# Side-chain replacements in a nanobody against Campylobacter YbeY

Target, endoribonuclease YbeY from Campylobacter: MILCEEEIDISFLEKIASKMSNADVELVFVDEKTMHKINLEQRGIDKSTDVLSFPLEPNFNDLLGSIVINLDEVKTKALEFNHTQDEEIALLFIHAMLHLLGYDHEVDQGQMREKEKELIGFFKLPPSLIIRTQKGE

Starting nanobody, numbered sequentially along the chain: QVQLVESGGGLVQAGGSLRLSCAASGYTFNGLFMGWYRQAPGKERELVAGIFLLSTVKYYADSVKGRFTISRDNAKNTVYLQMNSLKPEDTAVYYCAAARGDGGAYDYWGQGTQVTVSS

Folding the sequences together gives this model.
């Protein structure tokens, strides 16, 4: 389900991924400098961000694409919101997975936000993660 | 302009081996994903193997695991597919494809190379 070469324990993320899709997804954890470089080279944006998602063409693939998570942002946001790093990673992963599945909160009627809230509740993650998503656009 | 040029296809006996090459020009290997797809007559195109360029993680379809190996040579901007223990059901046109990082579909496809495995 999740293709990840990092030695980080991703077993909880695998439960989330299997709830959301039967397809495979690449997961990469990076630092702030690496995220900045990826965002510049791949998106043309000369700044870092917390998470990037890169979808592949859905018609040909059992592979959704790639998710890149900035662990430096995870640490900062976990401290800011009094969450664990794992809780912040789970939020970013859910958000990125929804984008890979075709959700787009910038043009929808709130469907992506409702799905995020549903999944946060289902996995018994802190409800304060919902507030975090509303501020972290 | 980005171009992908496949080579290495041909006719081979069952149990044999072939090595496909996909040379990329105008495309940097700091993109996202390069993959090999195949399409047999009357079937849909399928992803066979791929390599993620950010992490070097490799993907294989279940039908080819243990028999096919994808690799890359960054100095030559080339991705290879080593195909061993070939079976008649591997007969197809094999396409190289690459994905850019602008959130889209595969933007670049090769013209394809025929692989025919005789029984």
């Amino acid at each position: 389900m999740i293709l990840c070469e990092e030695e980080i324990d991703i077993s909880f993320l695998e439960k989330i991924a299997s709830k959301m899709s039967n397809a495979d997804v690449e997961l990469v954890f990076v630092d702030e400098k690496t995220m900045h470089k990826i965002n510049l080279e791949q998106r043309g944006i000369d700044k870092s961000t917390d998470v990037l998602s890169f979808p592949l063409e859905p018609n040909f693939n059992d592979l959704l694409g790639s998710i890149v998570i900035n662990l430096d942002e995870v640490k900062t946001k976990a401290l800011e919101f009094n969450h664990t790093q794992d809780e912040e990673i789970a939020l970013l992963f859910i958000h990125a997975m929804l984008h890979l599945l075709g959700y787009d909160h910038e043009v929808d009627q709130g469907q992506m936000r409702e799905k995020e809230k549903e999944l946060i509740g289902f996995f018994k993650l802190p409800p304060s993660l919902i507030i975090r998503t509303q501020k972290g656009e | 302009q980005v171009q992908l040029v496949e080579s290495g296809g041909g006719l081979v006996q069952a149990g044999g081996s072939l090595r496909l090459s996909c040379a990329a020009s105008g495309y940097t290997f700091n993109g996202l994903f390069m993959g090999w797809y195949r399409q047999a007559p009357g079937k849909e195109r399928e992803l066979v193997a791929g390599i993620f360029l950010l992490s070097t993680v490799k993907y294989y379809a279940d039908s080819v695991k243990g028999r096919f190996t994808i690799s890359r040579d960054n100095a030559k901007n080339t991705v290879y597919l080593q195909m061993n223990s070939l079976k008649p059901e591997d007969t197809a046109v094999y396409y190289c494809a690459a994905a850019r990082g602008d959130g889209g579909a595969y933007d670049y496809w090769g013209q394809g190379t025929q692989v025919t495995v005789s029984s």

All structures and binding effects described here were computed, not measured.

## p.Val57Leu

The nanobody's Val57, in CDR2, rested against the target's Leu3 and Glu5. The leucine mutant ranked better and became the best design so far. Leu57 kept those contacts and added Cys4, while the binder's Phe52 and Tyr59 reached target Leu3 and Asp24, respectively. The longer side chain probably covered this patch more fully.

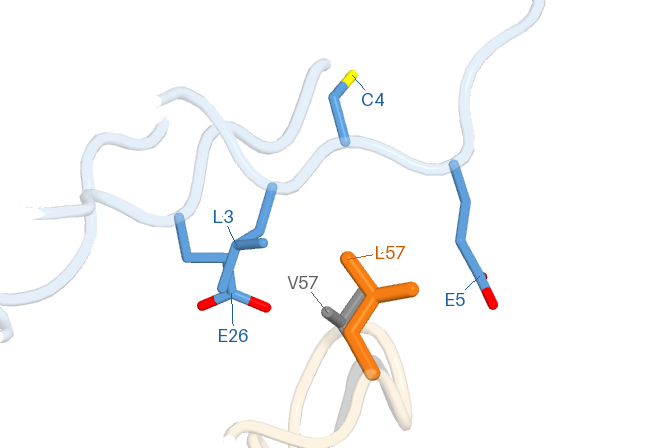
The p.Val57Leu site, with the old side chain in gray, the new one in orange and target Leu3, Cys4, Glu5 and Glu26 in blue. Dashes in these pictures mark polar contacts in a single prediction; the discussion ignores those that don't recur across predictions.

## p.Ser55Thr

Ser55 in CDR2 hydrogen-bonded to the target's Glu26. Threonine was predicted to bind worse. It kept that bond and touched target Val28, but the binder's Tyr59 left Asp24 and its Gly101 lost a backbone bond to Gln42. The extra methyl group may have shifted the binder.

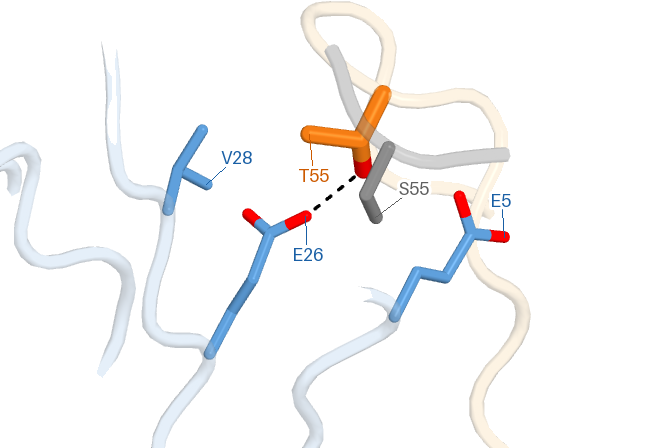
Close-up of p.Ser55Thr with target Glu5, Glu26 and Val28.

## p.Leu32Gly

CDR1's Leu32 lay against Gln42 and Phe54 of the target. Replacing it with glycine was predicted to be harmful. Gly32 only grazed target Phe54 and Ser66, and nearby hydrogen bonds rearranged. Removing the side chain probably left a hydrophobic surface uncovered.

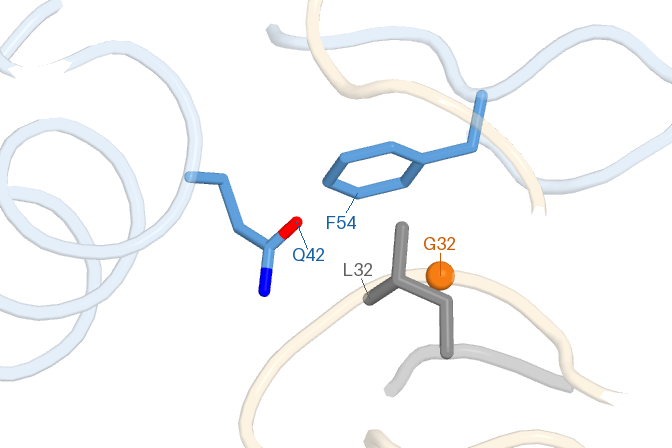
Close-up of p.Leu32Gly with target Gln42 and Phe54.

## p.Tyr59Phe

Tyr59 in CDR2 contacted the target's Asp24 and Leu63. The phenylalanine mutant ranked about the same and was not kept. Its ring held both contacts and added target Asp62, suggesting that the hydroxyl contributed little.

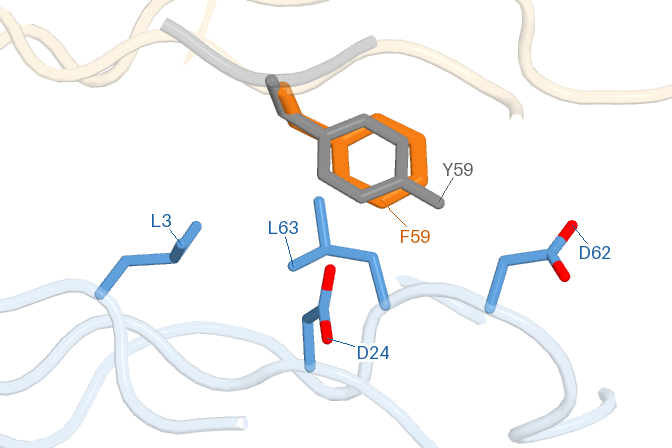
Close-up of p.Tyr59Phe with target Leu3, Asp24, Asp62 and Leu63.

## p.Leu54Gly

Leu54, also in CDR2, leaned on the target's helical Ile38. With glycine there, the design ranked far worse. The complex could not be modelled reliably, so its contacts are unknown, but the leucine plausibly served as a hydrophobic anchor.

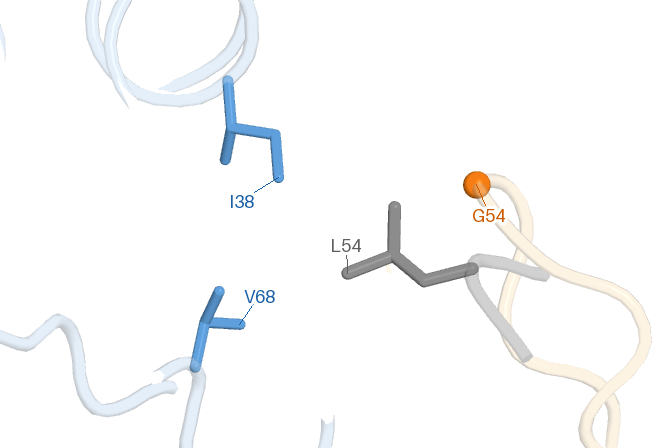
Close-up of p.Leu54Gly with target Ile38 and Val68.

## p.Arg100Lys

CDR3's Arg100 only brushed Glu41 and Gln42 of the target. Lysine was predicted to be harmless but brought no gain, so arginine stayed. Lys100 merely skimmed Gln42, and exchanging positive side chains at the fringe apparently mattered little.

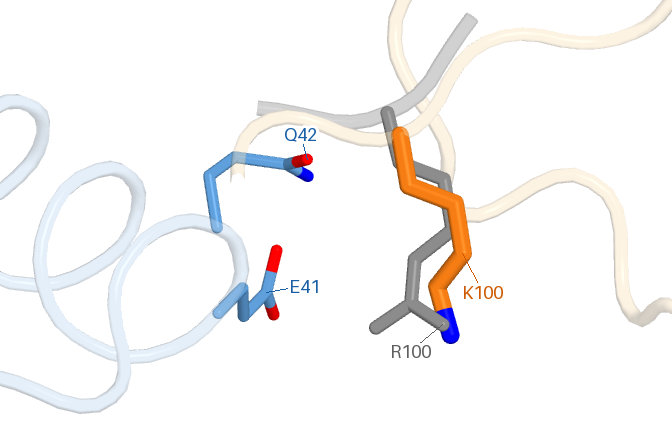
Close-up of p.Arg100Lys with target Glu41 and Gln42.

## p.Asp107Lys

Asp107 in CDR3 sat against the target's Glu57. The lysine mutant was predicted to bind better and joined p.Val57Leu in the best design so far. Lys107 made no consistent target contact. The benefit therefore probably came from removing a negative charge beside the glutamate, perhaps aided by longer-range attraction.

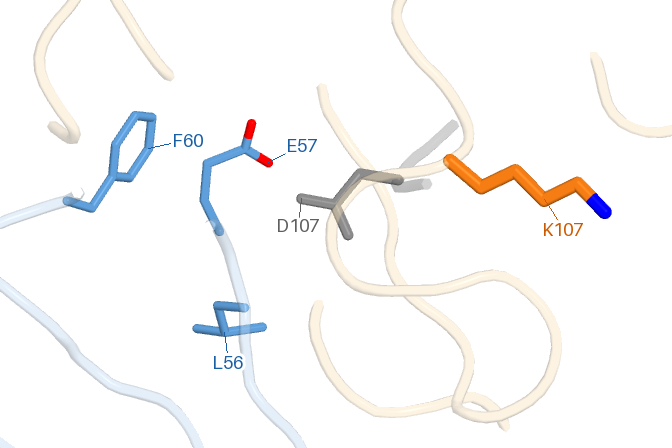
Close-up of p.Asp107Lys with target Leu56, Glu57 and Phe60.

## p.Ala105Phe

Ala105 in CDR3 touched the target's Leu56. Phenylalanine left the ranking essentially unchanged and was not adopted. The ring made only glancing contact with target Pro55, Leu56 and Glu57, so the added bulk seemingly found no pocket to fill.

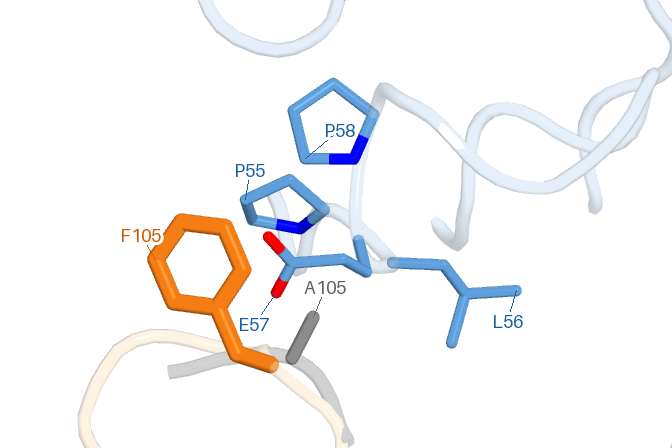
Close-up of p.Ala105Phe with target Pro55, Leu56, Glu57 and Pro58.

## p.Leu32Phe

The binder's Leu32 still contacted target Gln42 and Phe54. Phenylalanine was predicted to be helpful and was carried forward. Phe32 nestled against target Phe54 and Leu56. The binder's Gly31 and Gly101 gained backbone hydrogen bonds to Gln42 and Arg43, respectively, although its Asp102 lost one to Gln42. Together with the glycine result, this suggested that the site rewards a large hydrophobic side chain.

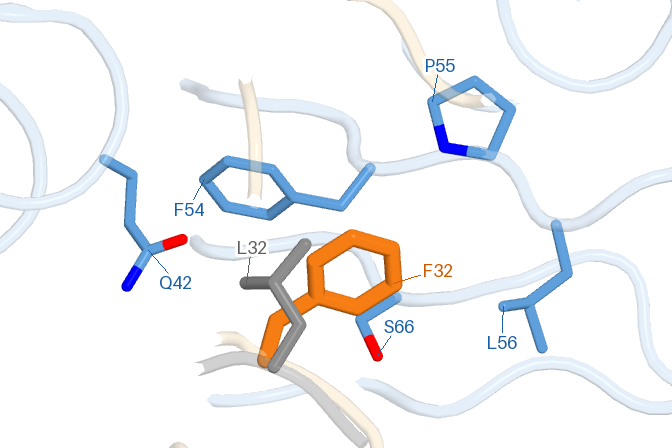
Close-up of p.Leu32Phe with target Gln42, Phe54, Pro55, Leu56 and Ser66.

## p.Leu57Pro

The binder's Leu57 covered the target's Leu3, Cys4 and Glu5. The proline mutant ranked far worse. Pro57 touched the same residues, so the contacts did not explain the drop. Proline lacks a backbone NH and restricts the chain's shape, which may have strained CDR2.

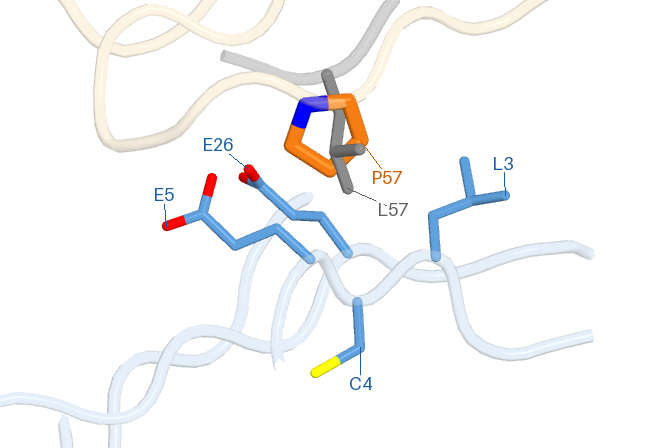
Close-up of p.Leu57Pro with target Leu3, Cys4, Glu5 and Glu26.

## p.Gly101Val

Gly101 in CDR3 hydrogen-bonded through its backbone to the target's Gln42 and Arg43. Valine was predicted to bind worse. It lost those bonds and lay against target Phe54 instead. A side chain that branches right beside the backbone may have fitted this loop poorly.

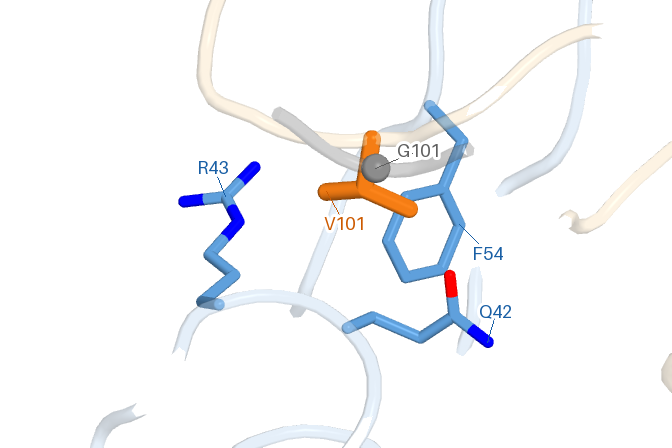
Close-up of p.Gly101Val with target Gln42, Arg43 and Phe54.

## p.Tyr106Phe

CDR3's Tyr106 rested on the target's Leu56. Removing its hydroxyl made no clear difference to the ranking, and tyrosine was retained. Phe106 made the same contact, so the ring was probably the useful part.

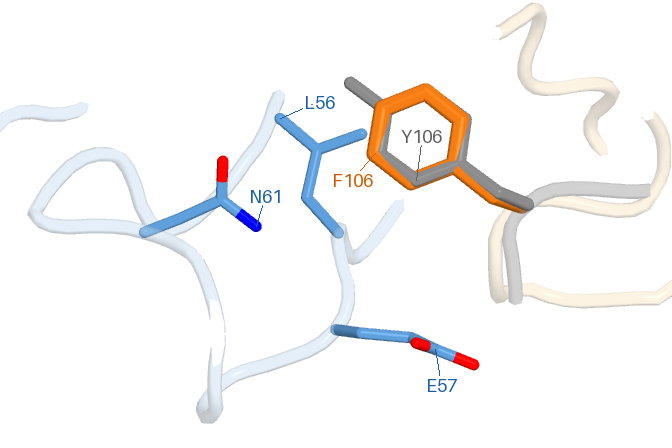
Close-up of p.Tyr106Phe with target Leu56, Glu57 and Asn61.

## p.Gly101Arg

Arginine next replaced the binder's Gly101, whose backbone bonded to target Gln42 and Arg43. This mutant ranked about level with the best design so far and was set aside. Arg101 lost those bonds and lay against Arg43 despite their like charges. The contacts did not explain this tolerance, though it suggested that the bonds were not essential.

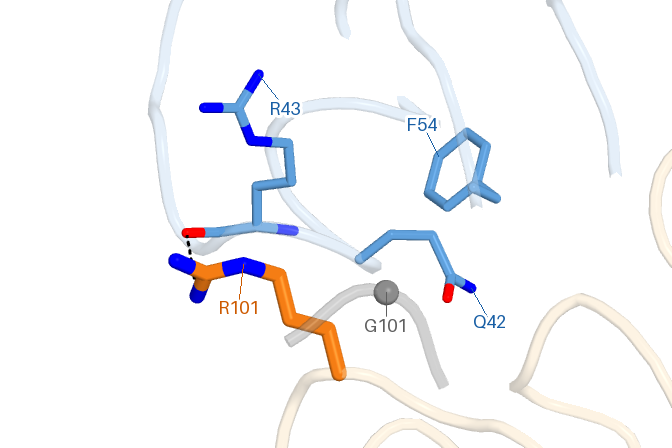
Close-up of p.Gly101Arg with target Gln42, Arg43 and Phe54.

## p.Gly101Ile

The same glycine, with its bonds to target Gln42 and Arg43, was changed to isoleucine. The design ranked worse. Ile101 traded those bonds for contact with target Arg43, Phe54 and Pro55, while the binder's Arg45 left Phe60 and its Thr56 loosened against Glu5. Isoleucine and valine both branch at the beta carbon and arginine does not, making shape a likely cause.

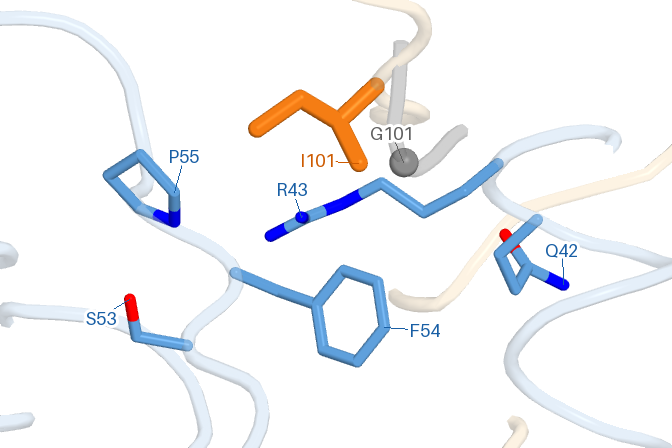
Close-up of p.Gly101Ile with target Gln42, Arg43, Ser53, Phe54 and Pro55.

## p.Gly31Leu

Gly31 in CDR1 made a backbone hydrogen bond to the target's Gln42. Leucine was predicted to be harmful. Leu31 hardly reached Gln42, and the binder's Thr56 lost its backbone bond and close fit to target Glu5. Glycine's flexibility may have allowed a loop shape that leucine disfavored.

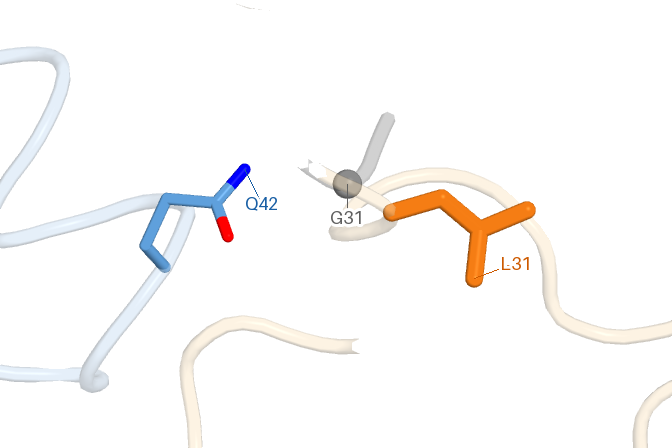
Close-up of p.Gly31Leu with target Gln42.

## p.Leu54Val

The binder's Leu54 now spanned target Ile38 and Phe54. Shortening it to valine gave a design that ranked far worse. Val54 touched Val28 and Ile38 but no longer reached Phe54, and the binder's Gly31 and Thr56 lost backbone bonds to Gln42 and Glu5, respectively. Leucine's reach seemed to matter as well as its hydrophobicity.

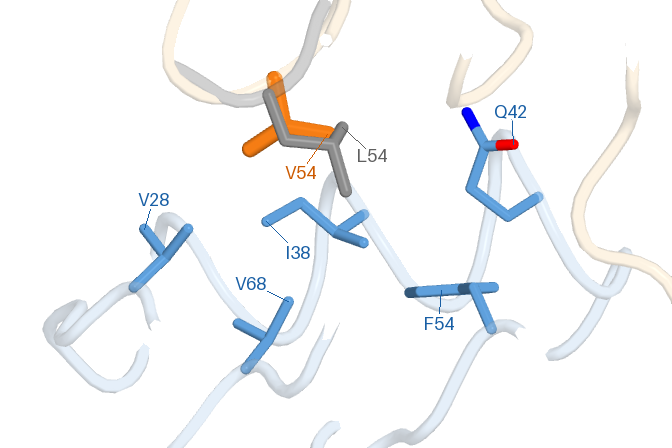
Close-up of p.Leu54Val with target Val28, Ile38, Gln42, Phe54 and Val68.

## p.Thr56Asn

Thr56 in CDR2 fitted against the target's Glu5, with both backbone and side-chain hydrogen bonding. The asparagine mutant was predicted to bind worse. Asn56 had no lasting target contact. Although also polar, its amide probably could not reproduce the geometry of threonine's hydroxyl.

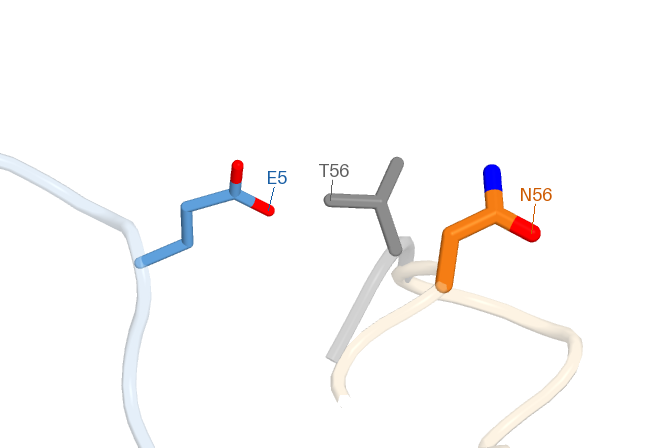
Close-up of p.Thr56Asn with target Glu5.

## p.Gly104Ile

Gly104 in CDR3 lightly touched the target's Pro55 and Leu56. Isoleucine scarcely changed the ranking and was not kept. Ile104 made no persistent contact with the target, so its side chain probably lay outside the interface.

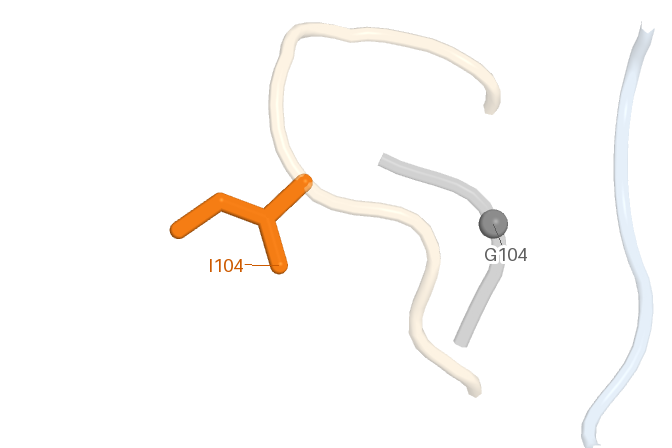
Close-up of p.Gly104Ile, with the old binder laid onto the new pose and no target residue near enough to draw.

## p.Leu32Phe + p.Val57Leu + p.Asp107Lys

The best design overall combined these replacements. It ranked far better than the starting nanobody, and its interface was predicted with confidence.

Final sequence: QVQLVESGGGLVQAGGSLRLSCAASGYTFNGFFMGWYRQAPGKERELVAGIFLLSTLKYYADSVKGRFTISRDNAKNTVYLQMNSLKPEDTAVYYCAAARGDGGAYKYWGQGTQVTVSS

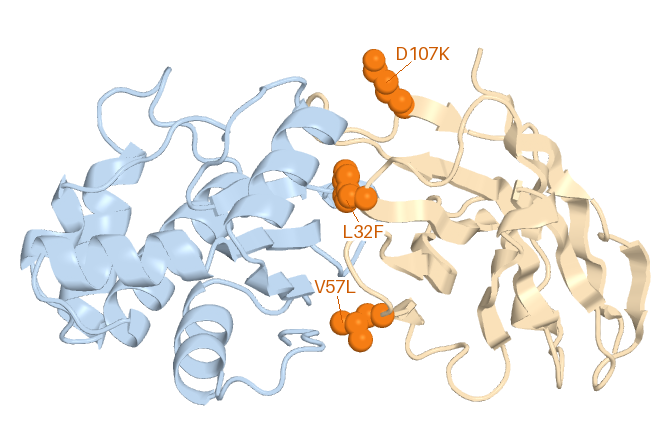
The final complex, with the target in pale blue, the binder in pale orange and the side chains changed from the start as orange spheres.

## What the predictions favor against YbeY

The predictions favored well-fitted hydrophobic side chains at three binder positions: phenylalanine at 32 against target Phe54 and Leu56, leucine at 54 against Ile38 and Phe54, and leucine at 57 along Leu3, Cys4 and Glu5. They also favored small hydroxyl side chains, with the binder's Ser55 bonding to target Glu26 and its Thr56 to Glu5. Glycine suited positions 31 and 101 beside target Gln42, and lysine was preferred to aspartate at 107, near target Glu57.

Either tyrosine or phenylalanine served at binder positions 59 and 106. The binder's Phe33, Leu47 and Phe52 covered target Leu63, and its framework residues Tyr37, Arg45 and Trp109 surrounded Phe60, but none was replaced, so their importance remained untested.

The predictions argued against shrinking binder residues 32 or 54, and against leucine at 31, threonine at 55, asparagine at 56, proline at 57 and beta-branched residues at 101. Extra bulk at 104 or 105 brought no predicted gain.